The target was 3-hydroxyacyl-ACP dehydratase from Oligoflexus, possibly a single domain of it.

Target sequence: MVDFTAKDIVIAADHPCFAGHFPGHPIFPAVAQIDLVLDLLQKHCNQPLTAVEISKAKFPAPIVPGTTIHVAIKRQDQMVTWQILNSDRIYSTGTLKIAVNSSTQLQ

Starting antibody Fv, numbered sequentially along each chain: VH: EVQLVESGGGLVQPGGSLRLSCAASGFTFSNDDMHWVRQAPGKGLEWVGALDSNGNTYYNSNLKSRFTISRDTSKNTVYLQMNSLRAEDTAVYYCARTNEGIVPFGMDYWGQGTLVTVSS VL: DIQMTQSPSSLSASVGDRVTITCRASESNSGIISWYQQKPGKAPKLLIYNADWIHSGVPSRFSGSGSGTDFTLTISSLQPEDFATYYCKQIRRGIHTFGQGTKVEIK

Backbone model:
């Protein structure tokens, strides 16, 4: 069981993802949020990981430039549950099925 | 082992002042929020205030004019300064932490409490 | 500050009963709710955080749910060690508020 929270992450105004999402109304898109969850989990576990399946994903509030967030992550085996939040609101929740990514086909 | 030990409670007269200490061991304050929570005899829990890992302080709106939270990171200690004390401030005062790296916004560890009695 | 109202204020139950405690926020909040158990003469103990995430070491008979203004703690099968007072707590913009508590007594 892995259980941790990466706190005080600022979504910078110059983040590359805002250029295409959306003119005049920048938001941190769902795919970028999931990539952030995977990046944090990979660093914490020191394992290369890929998302195999996404389920129960909800995005009740947009993340705009300059937002400070916390990313809470629970992992048991291949199943990962996440919440992105701060003291003001919950921005996203969901479940990922993951696999350990091997760059070679050794198995 | 994580421990939180409150001290500085005792008997004080109305209008007086008292400073409580919460000595932490088994962790450092680098990613933790520290809280003061009080409980009057036979009553429920009342949040007094907090000091976050960045040094910002937050207070129960009813108490903020009289109570101040501070820390000394070199002593791994959080303080509650209470001024202009009243009989209704009589309570057990708990120190609690939030380990933001594991349990966001939950108070996952509590001290044993220290009793403050405000009486003539 | 957001007010948190628990119901019921007290209840009597038998070992094995399903117990449900409700906590209502006075206005829409972050959805970040935690639940605490307190026995006489002891400090509170964290049970649930982030509305429905069970804290390490807490028995699986405890569960949390809810969103918006209404949140629930459920004990699926009450045990002798569960007779205690239970508190909900919310956070919004750094300000924490406890509910008034619910005392669970043996019938």

All structures and binding effects here are model predictions, and experiments might show otherwise.

## Mutant 1: light-chain D52E/I54L

With light-chain D52E/I54L, the design scored level with the starting antibody, which remained the current lead. These conservative CDR-L2 mutations preserved a marginal contact from position 52 to target Gln83 and a backbone hydrogen bond from position 54 to target Lys74. Light-chain Tyr49 lost its hydrogen bond to target Asp3 without evident cost.

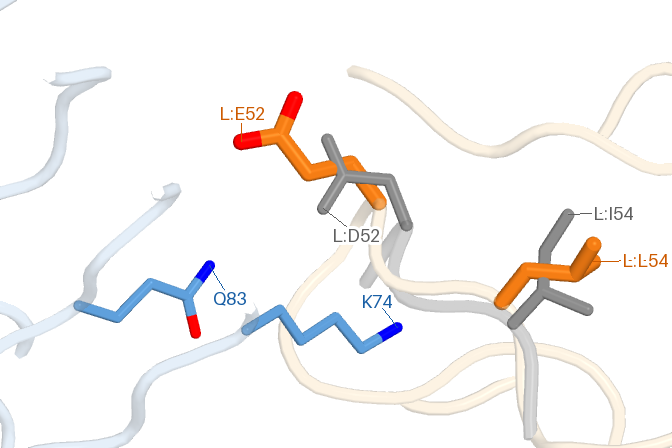
Light-chain D52E/I54L with target Lys74 and Gln83; in close-ups, old side chains are gray, new ones orange and target residues blue. The close-ups each come from a single predicted structure, whose polar contacts are dashed; only those that persist from model to model count as bonds in the text.

## Mutant 2: heavy-chain P104I

Heavy-chain P104I, in CDR-H3, was more likely to bind, by the model, and became the current lead. Proline had rested against target Thr5, whereas isoleucine also reached His70, probably burying more of the target's strand surface.

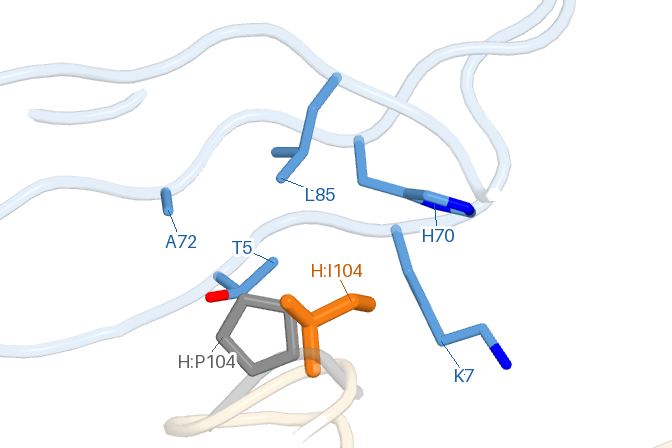
Heavy-chain P104I with target Thr5, Lys7, His70, Ala72 and Leu85.

## Mutant 3: heavy-chain F105V, light-chain Y49W

Combining heavy-chain F105V with light-chain Y49W gave a much weaker predicted binder, which could not be placed reliably on the target. Phe105 had covered target His70, Leu85, Asn86 and Ser87, and framework Tyr49 had hydrogen-bonded to target Asp3. Either the smaller valine or the bulkier tryptophan could have been responsible.

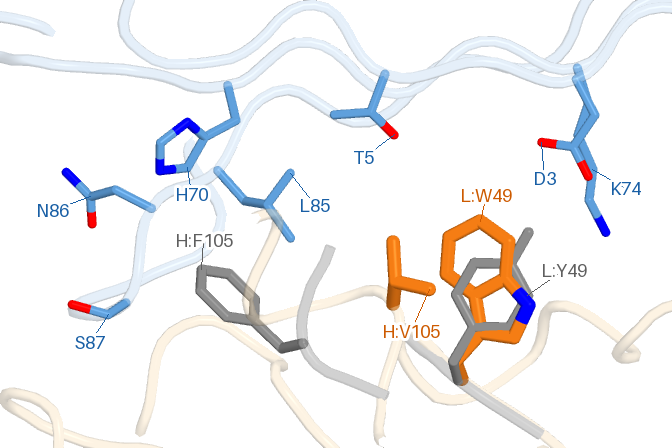
Heavy-chain F105V and light-chain Y49W, laid onto the earlier pose, with target Asp3, His70, Lys74 and Leu85.

## Mutant 4: light-chain Y49F/G94P

Light-chain Y49F/G94P scored far below the current lead, and its binding mode was uncertain. Phenylalanine lacked the hydroxyl for bonding to target Asp3, while proline may have constrained CDR-L3 where Gly94 had grazed target Ser87. The effects could not be separated.

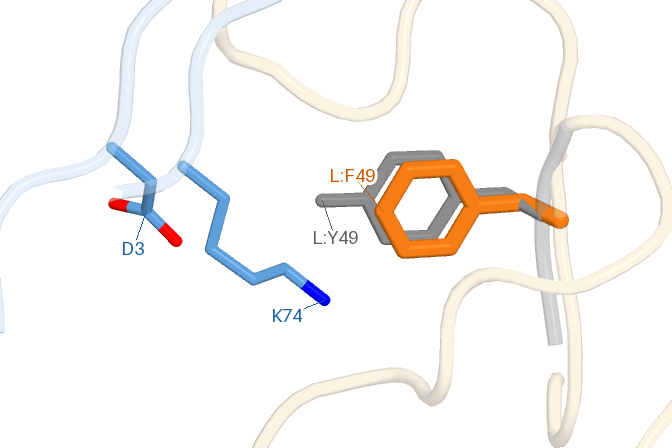
Light-chain Y49F with target Asp3 and Lys74.

## Mutant 5: heavy-chain I102R

The heavy-chain I102R mutant was expected to be a weaker binder. The backbone of Ile102 in CDR-H3 had hydrogen-bonded to target Thr5. Arginine lost that bond and only brushed target Asp3 and Thr5, forming no compensating salt bridge in this pose.

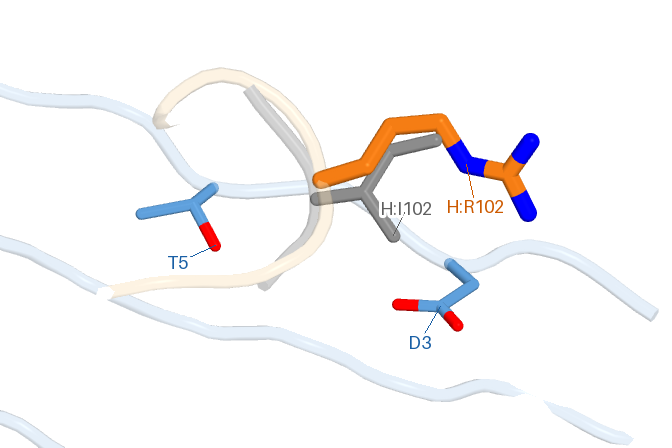
Heavy-chain I102R with target Asp3 and Thr5.

## Mutant 6: light-chain G31R

Light-chain G31R made binding far less likely, by the model, and left no dependable placement. Gly31 in CDR-L1 had lightly touched target Ile90. A long, charged side chain may not have fitted there, or the loop may have needed glycine's flexibility.

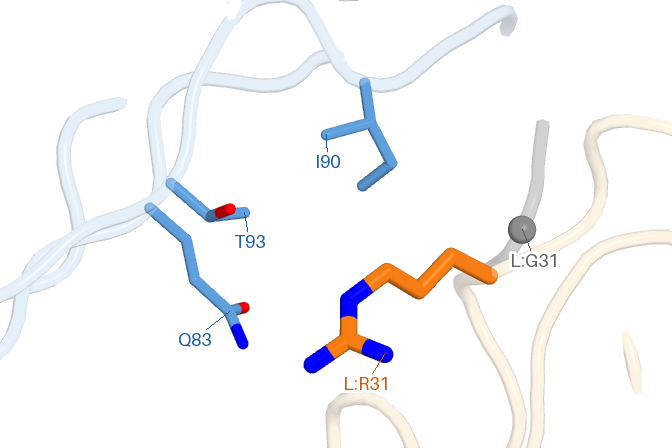
Light-chain G31R with target Gln83, Ile90 and Thr93.

## Mutant 7: light-chain R92N

Predicted binding was essentially unchanged by light-chain R92N, which was not retained. Arg92 in CDR-L3 had lain against target Asp88 but also near the like-charged Arg89. Asparagine only skimmed target Ser87 and Asp88, so lost packing and relieved repulsion may have cancelled out.

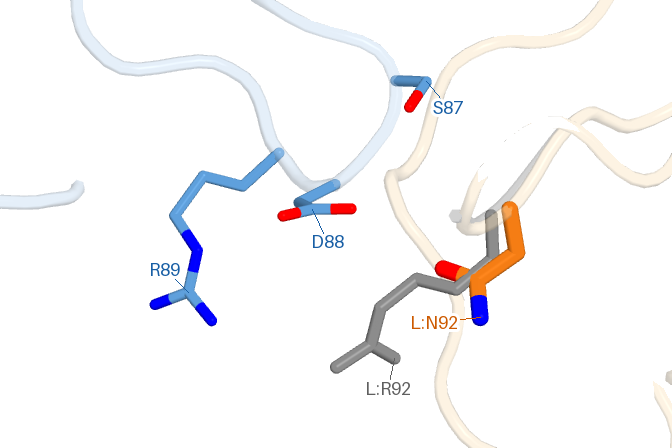
Light-chain R92N with target Ser87, Asp88 and Arg89.

## Mutant 8: heavy-chain G101E/V103L

Heavy-chain G101E/V103L, in CDR-H3, scored above the current lead and replaced it. Val103 had made no persistent contact, but leucine settled against target Thr5, Lys7, His70 and Ala72. Position 101 lost its backbone hydrogen bond to target Thr5. The pose shifted, and heavy-chain Glu100 exchanged its salt bridge with target Lys7 for a backbone hydrogen bond. The added packing was a plausible cause, although neither mutation was tested alone.

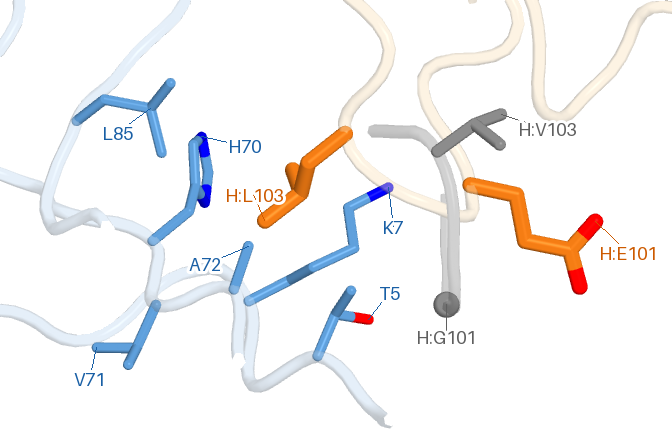
Heavy-chain G101E/V103L with target Thr5, Lys7, His70, Ala72 and Leu85.

## Mutant 9: heavy-chain I102R, light-chain I32L

Heavy-chain I102R with light-chain I32L was expected to be a stronger binder, and both were carried forward. Ile102 now had little contact with target Thr5 to lose, and arginine formed a salt bridge with target Asp3. In CDR-L1, Leu32 kept isoleucine's contacts with target Arg89 and Ile90 and added Asp88. The contrast with mutant 5 might have reflected the shifted pose, the accompanying leucine, or both.

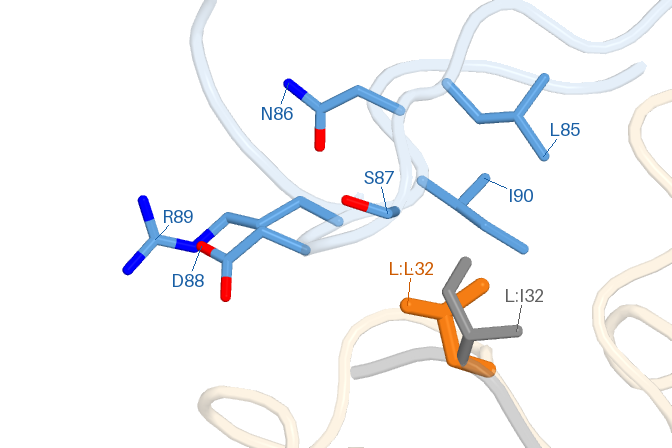
Light-chain I32L with target Leu85, Asp88, Arg89 and Ile90.

## Mutant 10: heavy-chain R102I, light-chain S30K

Pairing heavy-chain R102I with light-chain S30K lowered the modelled likelihood of binding. The reversion removed the salt bridge to target Asp3. Ser30 in CDR-L1 had nestled against target Pro60, Arg89 and Ile90, hydrogen-bonding to the Ile90 backbone, whereas lysine made no lasting contact. Either loss could have mattered.

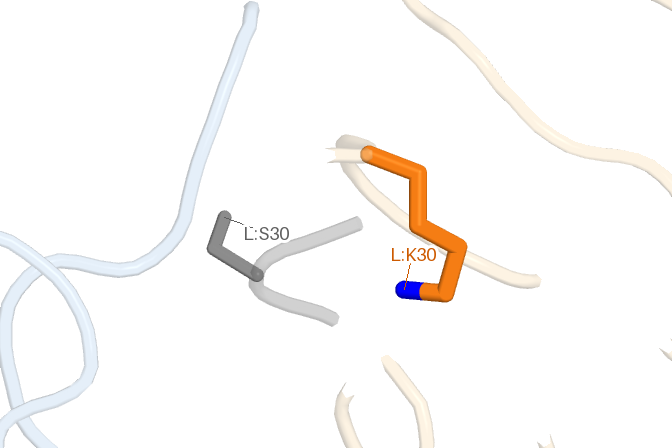
Light-chain S30K, with the old binder laid onto the new pose and no target residue close enough to draw.

## Mutant 11: heavy-chain L103D

Heavy-chain L103D scored far below the current lead. Aspartate gained a salt bridge to target Lys7 and a hydrogen bond to His70, but gave up leucine's contacts with target Ala72 and Leu85. The polar bonds apparently could not repay the lost hydrophobic packing and the cost of partly burying a charge.

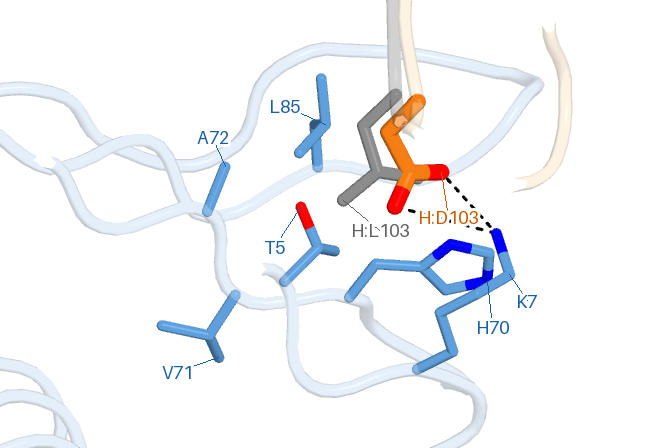
Heavy-chain L103D with target Thr5, Lys7, His70, Ala72 and Leu85.

## Mutant 12: heavy-chain E100S/L103P

A much weaker binder was predicted for heavy-chain E100S/L103P. Ser100 touched target Lys7 without the earlier backbone hydrogen bond, and Pro103 kept none of leucine's contacts. Neighboring CDR-H3 residues gained some packing, evidently too little. The loss of leucine was consistent with mutant 11, although E100S may have contributed.

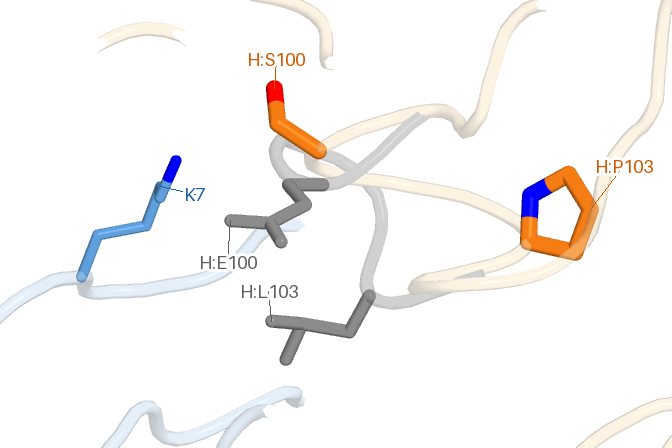
Heavy-chain E100S/L103P with target Lys7, the old binder laid onto the new pose.

## Mutant 13: light-chain W53L

The light-chain W53L mutant was much less likely to bind, by the model. Trp53 in CDR-L2 had spanned target Ala72, Lys74, Thr81, Trp82 and Gln83, while leucine reached only Gln83. Hydrogen bonds from light-chain Tyr49 to target Lys74 and from light-chain Asn50 to the Gln83 backbone contact region also lapsed in part. The broad indole ring seemed to matter more than hydrophobicity alone.

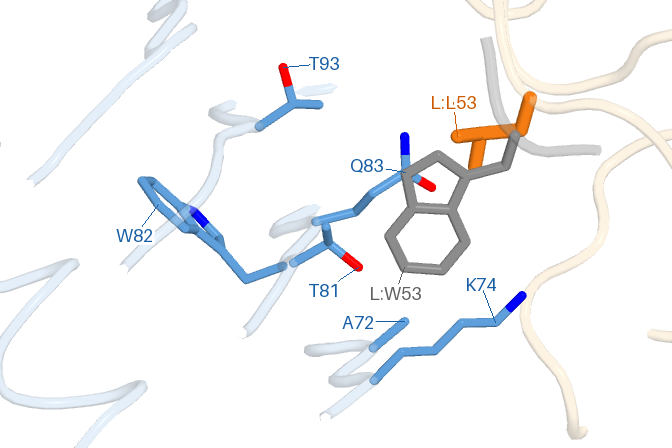
Light-chain W53L with target Ala72, Lys74, Thr81, Trp82 and Gln83.

## Mutant 14: light-chain A51L

Light-chain A51L scored above the current lead and took its place. Neither alanine nor leucine consistently touched the target, so the contacts did not explain the gain. An indirect effect on the shape of CDR-L2 was possible.

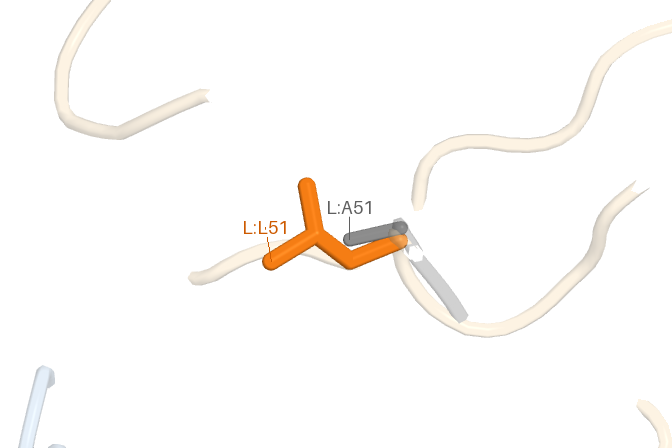
Light-chain A51L, with no target residue close enough to draw.

## Mutant 15: light-chain I54L

Tested alone, light-chain I54L left expected binding about the same and was not kept. Ile54 no longer engaged the target, and leucine merely grazed target Lys74. As in mutant 1, the two isomers appeared interchangeable.

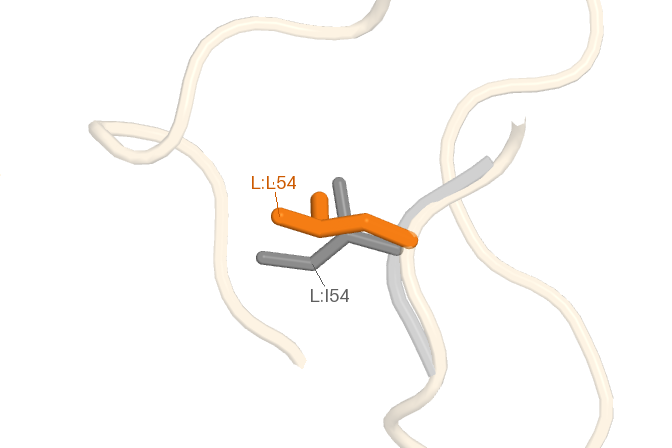
Light-chain I54L, with no target residue close enough to draw.

## Mutant 16: light-chain S30P/R92L

Light-chain S30P/R92L was expected to be a far weaker binder. Proline still touched target Arg89 but lost serine's contact with Pro60 and its hydrogen bond to Ile90. Arg92 had by now formed a salt bridge with target Asp88, whereas leucine lost contact. Neighboring light-chain contacts also disappeared. The earlier tolerance of R92N pointed toward S30P, but that test had preceded the pose shift.

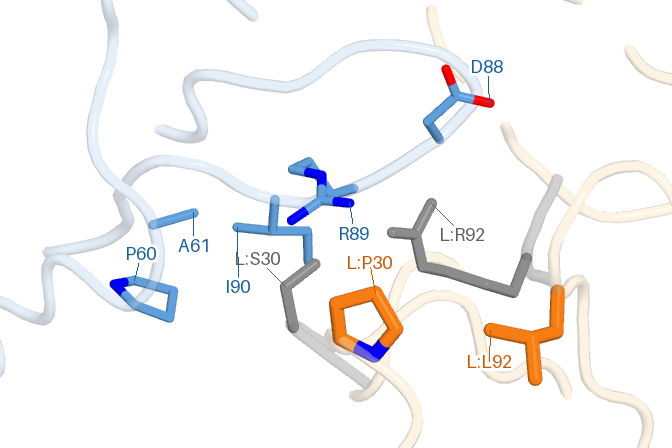
Light-chain S30P/R92L with target Pro60, Asp88, Arg89 and Ile90.

## Final design

Mutant 14 was the best design, scoring far above the starting antibody with a confidently predicted interface. It carried heavy-chain G101E/I102R/V103L/P104I and light-chain I32L/A51L.

Final sequence: VH: EVQLVESGGGLVQPGGSLRLSCAASGFTFSNDDMHWVRQAPGKGLEWVGALDSNGNTYYNSNLKSRFTISRDTSKNTVYLQMNSLRAEDTAVYYCARTNEERLIFGMDYWGQGTLVTVSS VL: DIQMTQSPSSLSASVGDRVTITCRASESNSGLISWYQQKPGKAPKLLIYNLDWIHSGVPSRFSGSGSGTDFTLTISSLQPEDFATYYCKQIRRGIHTFGQGTKVEIK

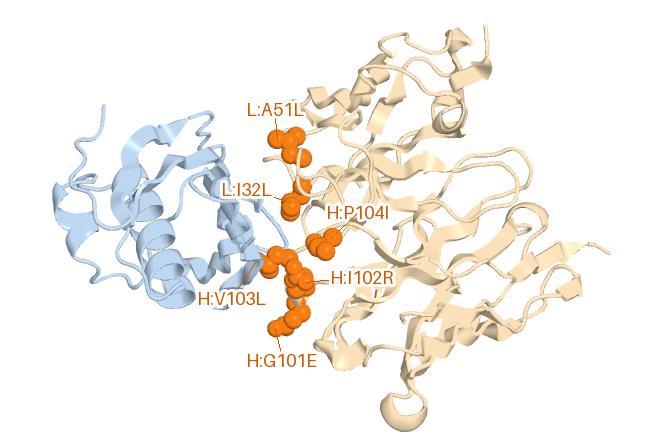
The final complex, with the target pale blue, the binder pale orange and side chains that differ from the start as orange spheres.

The predictions favored broad nonpolar coverage of the target's strands: leucine at heavy-chain 103 over target Thr5, Lys7, His70 and Ala72, and tryptophan at light-chain 53 over target Ala72, Lys74 and Thr81 to Gln83. Aspartate at the former and leucine at the latter were strongly disfavored. Isoleucine at heavy-chain 104 and leucine at light-chain 51 each helped, although neither was a steady contact in the final complex.

Support for the surrounding positions came from combined mutations and was less certain. It favored heavy-chain Phe105 against target Leu85 to Ser87, heavy-chain Arg102 opposite target Asp3 in the shifted pose, and light-chain Tyr49 bonding to target Lys74. Around target Asp88 to Ile90, the model preferred a small hydrogen-bonding serine at light-chain 30 and leucine at 32, and strongly disfavored arginine in place of light-chain Gly31. Every mutant that introduced a proline scored far lower, though always alongside another mutation. Overall, the predictions favored preserving close packing and avoiding its exchange for charged contacts.